Tuning a minibinder against a bacterial PTS EIIB domain

The target is a bacterial PTS EIIB type-4 domain-containing protein.

Target sequence: MEIKSAAYMTICEHFYLPCRGQEKEHFLEVAEGASGDMVILIRVDDRLLHGQIICSWVPFIKADSLVVASDEAASDSLVSEIISACGCNELSVIVKSVADTAAYLNGEAVSSRVMLVVGELRDAMRLYDLGMKFSSINLGNIHHEDDGRVITPSIIVNREDEAHLRRFRDLGVSIEIRDIPRNESRSYVP

Starting binder: MDRRRRRRNRRLIDLIEYLAEINPDSPFGEEFEKALESDDEEELKKAIKEFVRELKKKRKEKR

The two are predicted to dock like this:
Amino acid sequence: MEIKSAAYMTICEHFYLPCRGQEKEHFLEVAEGASGDMVILIRVDDRLLHGQIICSWVPFIKADSLVVASDEAASDSLVSEIISACGCNELSVIVKSVADTAAYLNGEAVSSRVMLVVGELRDAMRLYDLGMKFSSINLGNIHHEDDGRVITPSIIVNREDEAHLRRFRDLGVSIEIRDIPRNESRSYVP
Amino acid sequence: MDRRRRRRNRRLIDLIEYLAEINPDSPFGEEFEKALESDDEEELKKAIKEFVRELKKKRKEKR
């Protein structure tokens, strides 16, 4: 059975992208992200932002703010301007350095539903060390191929990545592999 | 250096193509493609700024 939400259809129509939302399995993701009342999903994606995130993840978790945390992107006015241009009335999109992201999200309570994207596991760990409290991470795209170990075709990790994943495990942060919301969530234990 | 630039350019192309697809009247500038092919940073910057400016202008006009 499929239920089409008017909100999901409005977001997809606005961006002219075909999106298919599934309502059923959403509850687990929202519960994990809602524990700060602010950041509801943190995703590691070496492409940073792309249409699949905006069309599928954003409506699925009902994010109203998307923060891209990347020192490289934040210091590049061309990339920052294009990323910000992906925003609209229903979705705020901003780019910040990792440190500025932590300061922004740890500061005065923001009542928005934030999706946070980093380009690599190192930066997710930096945010954690800077006081960001999240209980899970989503692995979307990691392509460290020099001496990398293949976990899935889209997740190829190097030795530093593996150390970060083990540390997240030891900290009690669950690791989810899920490319798009219509795929089943898959736990990864390093 | 070349690896960082290639990564940046892939991210730019992905996002510009996305923005062009969701704005069918928007020009996907021939100048943008030329700037990427020539590897000319100043021409790329100019093309991107013009593309974003036109996108914002069209969004205002449709409102």

Every structure and outcome here is a computer prediction, not a laboratory measurement.

The binder's Arg11 pairs with target Glu72, and its Arg59 hydrogen-bonds to the target backbone at Ala85 and Gly87. Is lysine in place of Arg11, with leucine in place of Arg59, harmful or helpful?

Result: Very harmful, the prediction says. Lys11 keeps a hydrogen bond to target Asp46 but misses Glu72, while Leu59 only grazes target Lys4. Arginine's reach and multiple hydrogen-bond donors may matter at both sites.

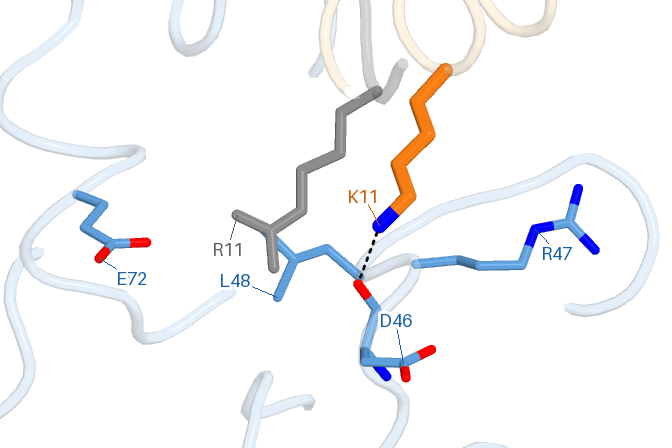
Lysine (orange) in place of Arg11 (gray), with target Asp46, Arg47, Leu48 and Glu72 (blue). Each close-up shows one of several predicted models, with close polar atoms joined by dashes; the discussion ignores those that don't recur across predictions.

Binder Leu12 rests against target Val79 and Ile82, and binder Ile22 against target Phe15. Would you expect isoleucine in place of Leu12 and phenylalanine in place of Ile22 to help?

Result: No, predicted engagement is about the same, so the parent stays. The binder shifts, Ile12 keeps only Val79, and Phe22 brushes target Tyr16. The lost contacts may be of modest value.

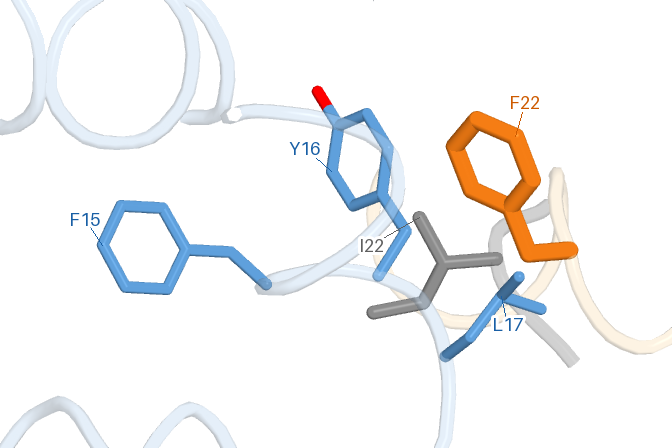
Phenylalanine in place of Ile22, with target Phe15, Tyr16 and Leu17.

Besides those contacts of Leu12 and Ile22, the parent lays Lys45 against target Leu78; its Glu17 has no steady partner. With isoleucine in place of Leu12, aspartate in place of Glu17, and glutamate in place of both Ile22 and Lys45, is binding tightened or loosened?

Result: Tightened, by the look of the model, and this mutant becomes the parent. Ile12 and Glu45 keep their predecessors' contacts, while Glu22 lets go. The binder shifts, and its Arg10 gains a hydrogen bond to the backbone of target Asp46. No single change can take the credit.

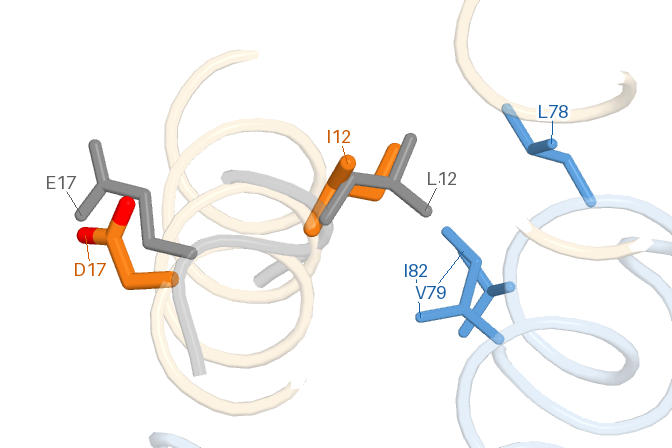
Isoleucine in place of Leu12 and aspartate in place of Glu17, with target Leu78, Val79 and Ile82.

Binder Arg3 now pairs with target Asp146, and binder Arg4 grazes target Glu72. Is a mutant with lysine in place of both worth synthesizing for tighter binding?

Result: Probably not; predicted binding looks unchanged. The Asp146 salt bridge and binder Arg10's hydrogen bond both disappear, suggesting neither is essential.

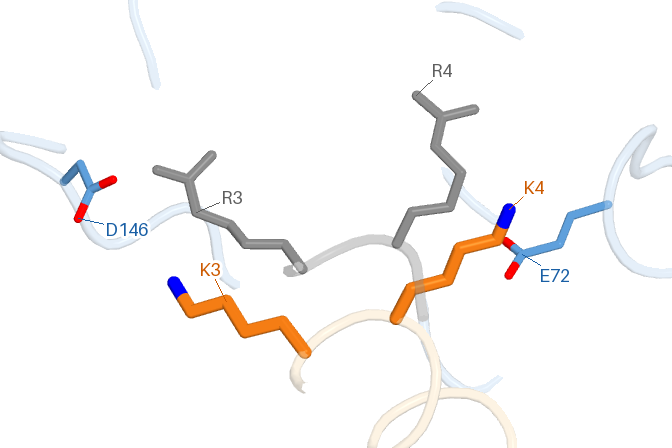
Lysine in place of Arg3 and Arg4, with target Glu72 and Asp146.

Binder Leu15 nestles among target Leu49, Ile82 and Ile83, while binder Lys56 skims target Glu81. Is phenylalanine in place of Leu15, with proline in place of Lys56, harmful or helpful?

Result: Very harmful, apparently, with no reliable binding arrangement predicted. The ring may crowd the hydrophobic patch, or proline may disrupt the binder's third helix.

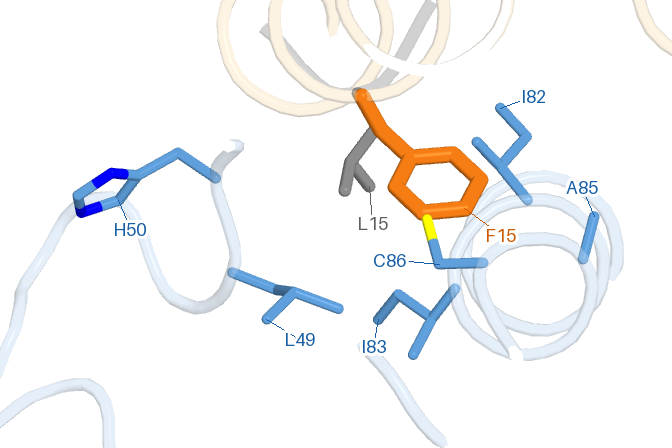
Phenylalanine in place of Leu15, overlaid on the parent's pose, with target Leu49, Ile82 and Ile83.

Binder Arg8 and Arg11 pair with target Asp76 and Glu72, respectively. Binder Leu15 fills the hydrophobic patch, and Val52 meets target Glu81 and Ile82. Would you expect aspartate in place of Arg8, leucine in place of Arg11, and tyrosine in place of both Leu15 and Val52 to help?

Result: No, they are predicted to hinder engagement severely. The binder's placement becomes uncertain. Lost charge pairing and oversized rings are both plausible causes.

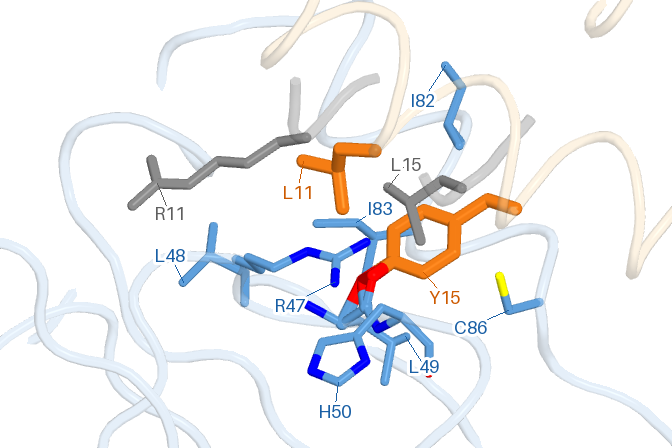
Tyrosine in place of Leu15 and leucine in place of Arg11, with target Arg47, Leu48, Leu49 and Ile82.

Binder Arg8 and Asp14 pair with target Asp76 and Arg47, while binder Ile12 and Ile48 both touch target Ile82. With proline in place of Arg8, alanine in place of Ile12, and tyrosine in place of both Asp14 and Ile48, is binding tightened or loosened?

Result: Greatly loosened in the prediction, which finds no convincing complex. Proline may distort the first helix, and neither replacement for a charged residue can form a salt bridge.

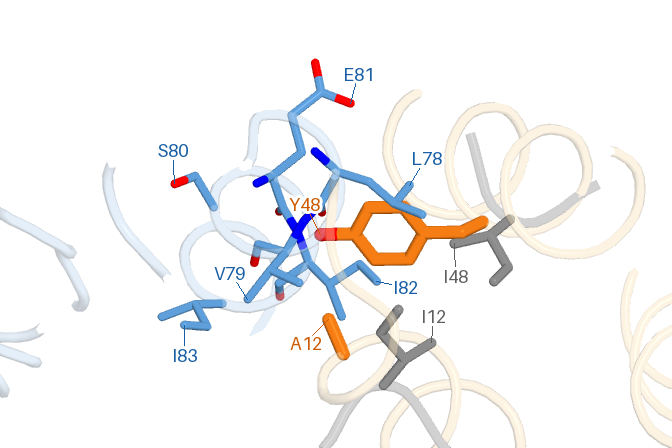
Tyrosine in place of Ile48 and alanine in place of Ile12, overlaid on the parent's pose, with target Leu78, Val79 and Ile82.

Binder Arg8 and Arg11 hold their salt bridges, Leu15 its hydrophobic patch, and Glu45 its contact with target Leu78. Is a mutant with asparagine in place of Arg8, tryptophan in place of Arg11, isoleucine in place of Leu15 and valine in place of Glu45 worth synthesizing?

Result: No, it is expected to bind far worse. Trp11 adds packing against target Ala73 and Val79, but the salt bridges from binder positions 7, 8 and 11 vanish. Extra nonpolar contact seems a poor substitute.

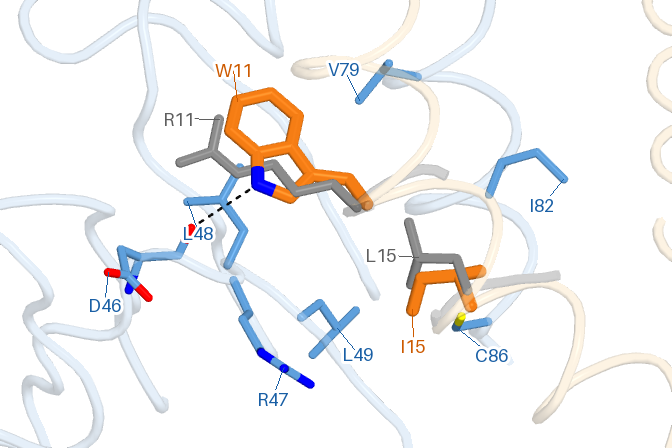
Tryptophan in place of Arg11 and isoleucine in place of Leu15, with target Asp46, Leu49, Val79 and Ile82.

Binder Tyr18 lies against target Gly51, Ile54 and Cys86. The binder's Glu45 touches target Leu78, its Arg59 grips the target backbone, and its Arg63 has no steady partner. Is it harmful or helpful to put alanine in place of Tyr18, valine in place of Glu45, leucine in place of Arg59 and histidine in place of Arg63?

Result: Very harmful, as modelled, leaving no trustworthy pose. Losing the ring's broad surface or arginine's hydrogen bonds could explain it.

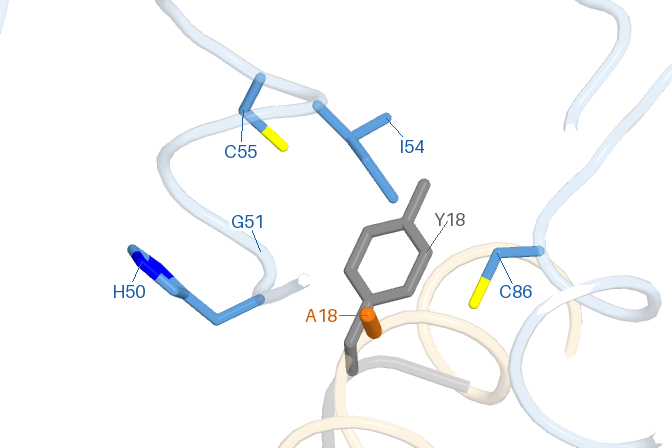
Alanine in place of Tyr18, overlaid on the parent's pose, with target Gly51, Ile54 and Cys86.

Binder Arg7 and Asp14 form salt bridges with target Glu72 and Arg47. Would you expect tyrosine in place of each to help?

Result: No, predicted engagement falls sharply. The tyrosines touch the same partners, but the binder shifts and its Arg3 and Arg11 lose their salt bridges too. Complementary charge probably matters more here than contact alone.

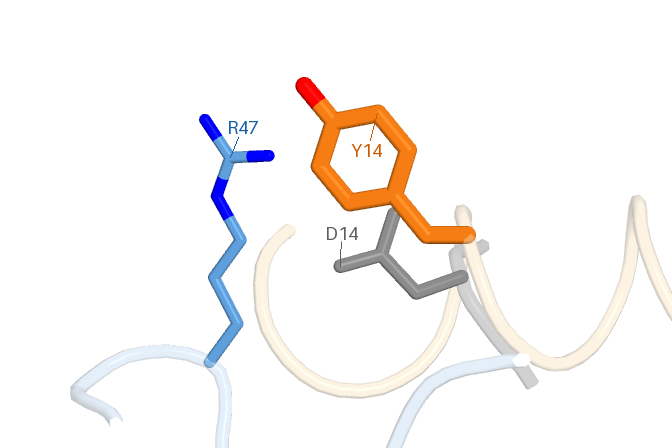
Tyrosine in place of Asp14, with target Arg47 and the parent overlaid on the mutant's pose.

Binder Arg11 pairs with target Glu72, Tyr18 covers target Ile54, Lys56 skims target Glu81, and Arg59 holds the target backbone. With glutamine in place of Arg11, arginine in place of Tyr18, phenylalanine in place of Lys56 and leucine in place of Arg59, is binding tightened or loosened?

Result: Much loosened, by the look of the prediction, and no dependable pose emerges. Removing two arginine anchors while putting charge on a largely nonpolar surface is a likely cause.

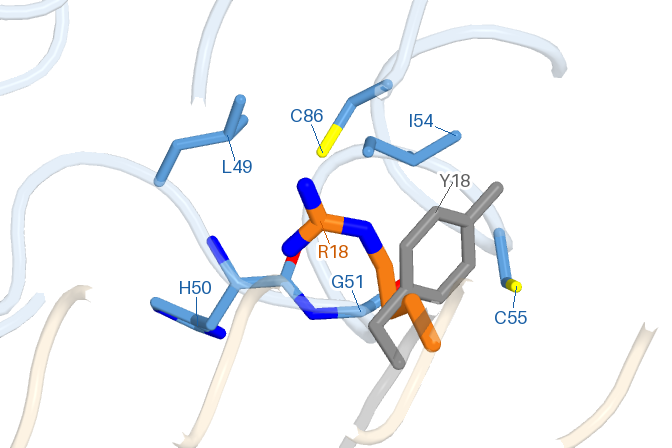
Arginine in place of Tyr18, overlaid on the parent's pose, with target Gly51, Ile54 and Cys86.

Binder Arg10 hydrogen-bonds to the target backbone at Asp46, as binder Arg59 does at Ala85 and Gly87. Is a mutant with tyrosine in place of both arginines worth synthesizing?

Result: No, it is predicted to bind worse. Tyr10 still hydrogen-bonds to Asp46, but Tyr59 merely brushes target Asn89. That points toward position 59, without isolating it.

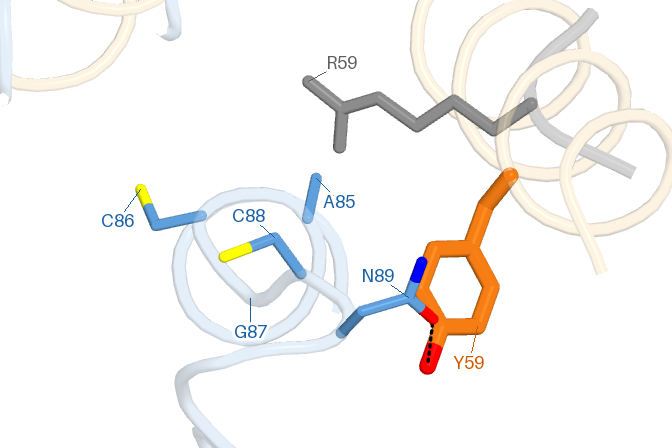
Tyrosine in place of Arg59, with target Ala85, Gly87 and Asn89.

Binder Ile48 presses against target Leu78 and Ile82, while binder Leu55 makes no lasting target contact. Is alanine in place of Ile48, with isoleucine in place of Leu55, harmful or helpful?

Result: Helpful, the model suggests, and this mutant becomes the parent. Ala48 hardly reaches Ile82, Ile55 stays off the target, and binder Arg8 adds packing against target Asp76. These contacts do not readily explain the gain; perhaps the helices settle together better.

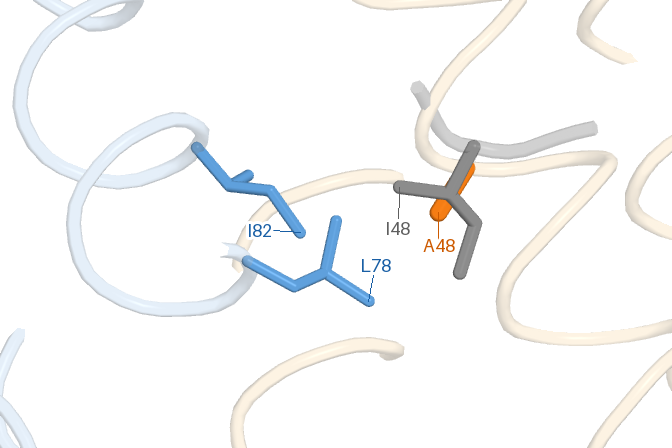
Alanine in place of Ile48, with target Leu78 and Ile82.

Binder Asp14 pairs with target Arg47, and binder Lys56 now pairs with target Glu81. The binder's Val52 touches target Glu81 and Ile82, while its Glu21 has no steady partner. Would you expect glutamine in place of Asp14, methionine in place of Glu21, tryptophan in place of Val52 and asparagine in place of Lys56 to help?

Result: No, computed engagement is far poorer. Trp52 hydrogen-bonds to Glu81, but both salt bridges go, and binder positions 12 and 52 lose target Ile82. Either kind of loss could be responsible.

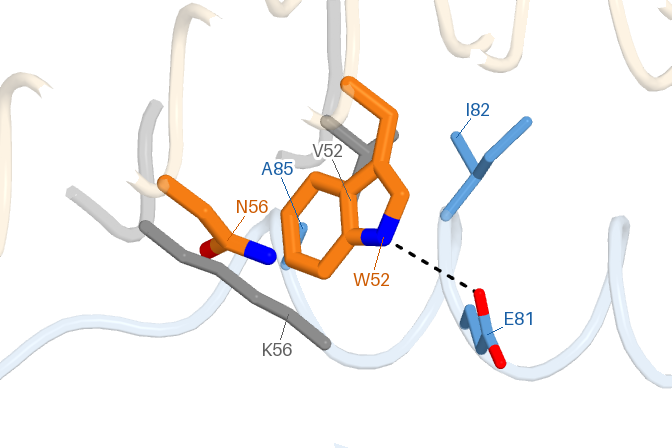
Tryptophan in place of Val52 and asparagine in place of Lys56, with target Glu81, Ile82 and Ala85.

In the parent, Arg8 pairs with target Asp76, Leu15 fills the hydrophobic patch, Glu21 lacks a steady partner, and Glu45 touches target Leu78. With leucine in place of Arg8, isoleucine in place of Leu15, and aspartate in place of both Glu21 and Glu45, is binding tightened or loosened?

Result: Greatly loosened, as predicted. Ile15 and Asp45 keep their partners, but the binder shifts and loses the salt bridges from positions 8 and 56. A new one between binder Arg5 and target Asp76 seemingly fails to compensate.

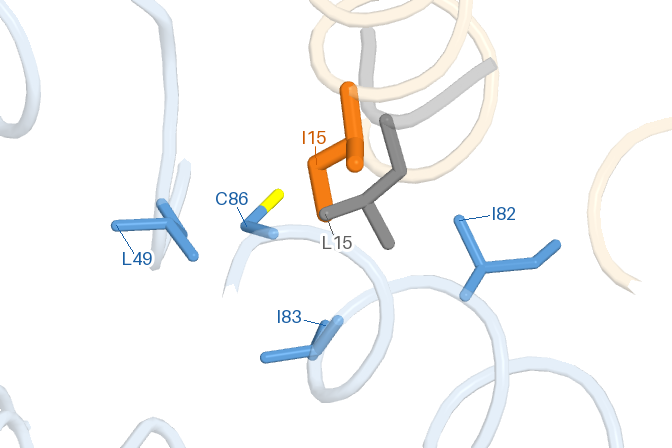
Isoleucine in place of Leu15, with target Leu49, Ile82, Ile83 and Cys86.

The best design is the last parent, carrying Ile12, Asp17, Glu22, Glu45, Ala48 and Ile55. Its interface is modelled with confidence, and it is predicted to bind far better than the starting design.

Final binder: MDRRRRRRNRRIIDLIDYLAEENPDSPFGEEFEKALESDDEEELEKAAKEFVREIKKKRKEKR

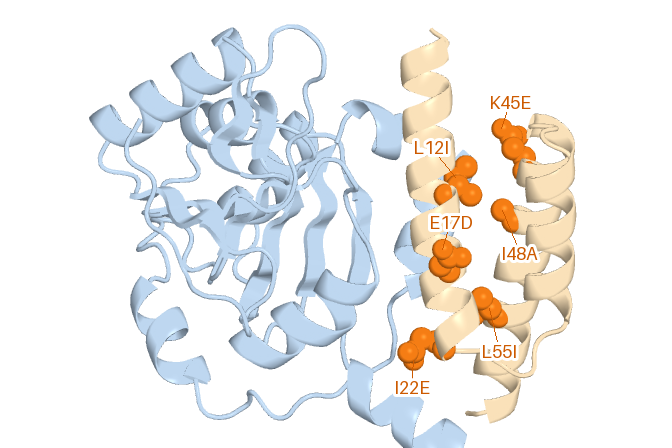
The final complex, with the target pale blue, the binder pale orange and the changed side chains as orange spheres.

The predictions favor a first helix with a hydrophobic face beside well-matched charges. Binder Ile12, Leu15, Ile16 and Leu19 cover the target patch around Leu49, Val79, Ile82 and Cys86, and binder Tyr18 lays its ring against target Gly51 and Ile54. Arginines at binder positions 7, 8 and 11 meet target Glu72 and Asp76, while binder Asp14 answers target Arg47.

On the binder's third helix, they favor small side chains at 48 and 52, lysine at 56 facing target Glu81, and arginine at 59 to reach the target backbone. They disfavor trading salt bridges for packing, putting proline in the helices, removing the ring at 18, or adding large aromatics at 15, 48 or 52. Every mutant combines changes, so each single-position preference remains an inference.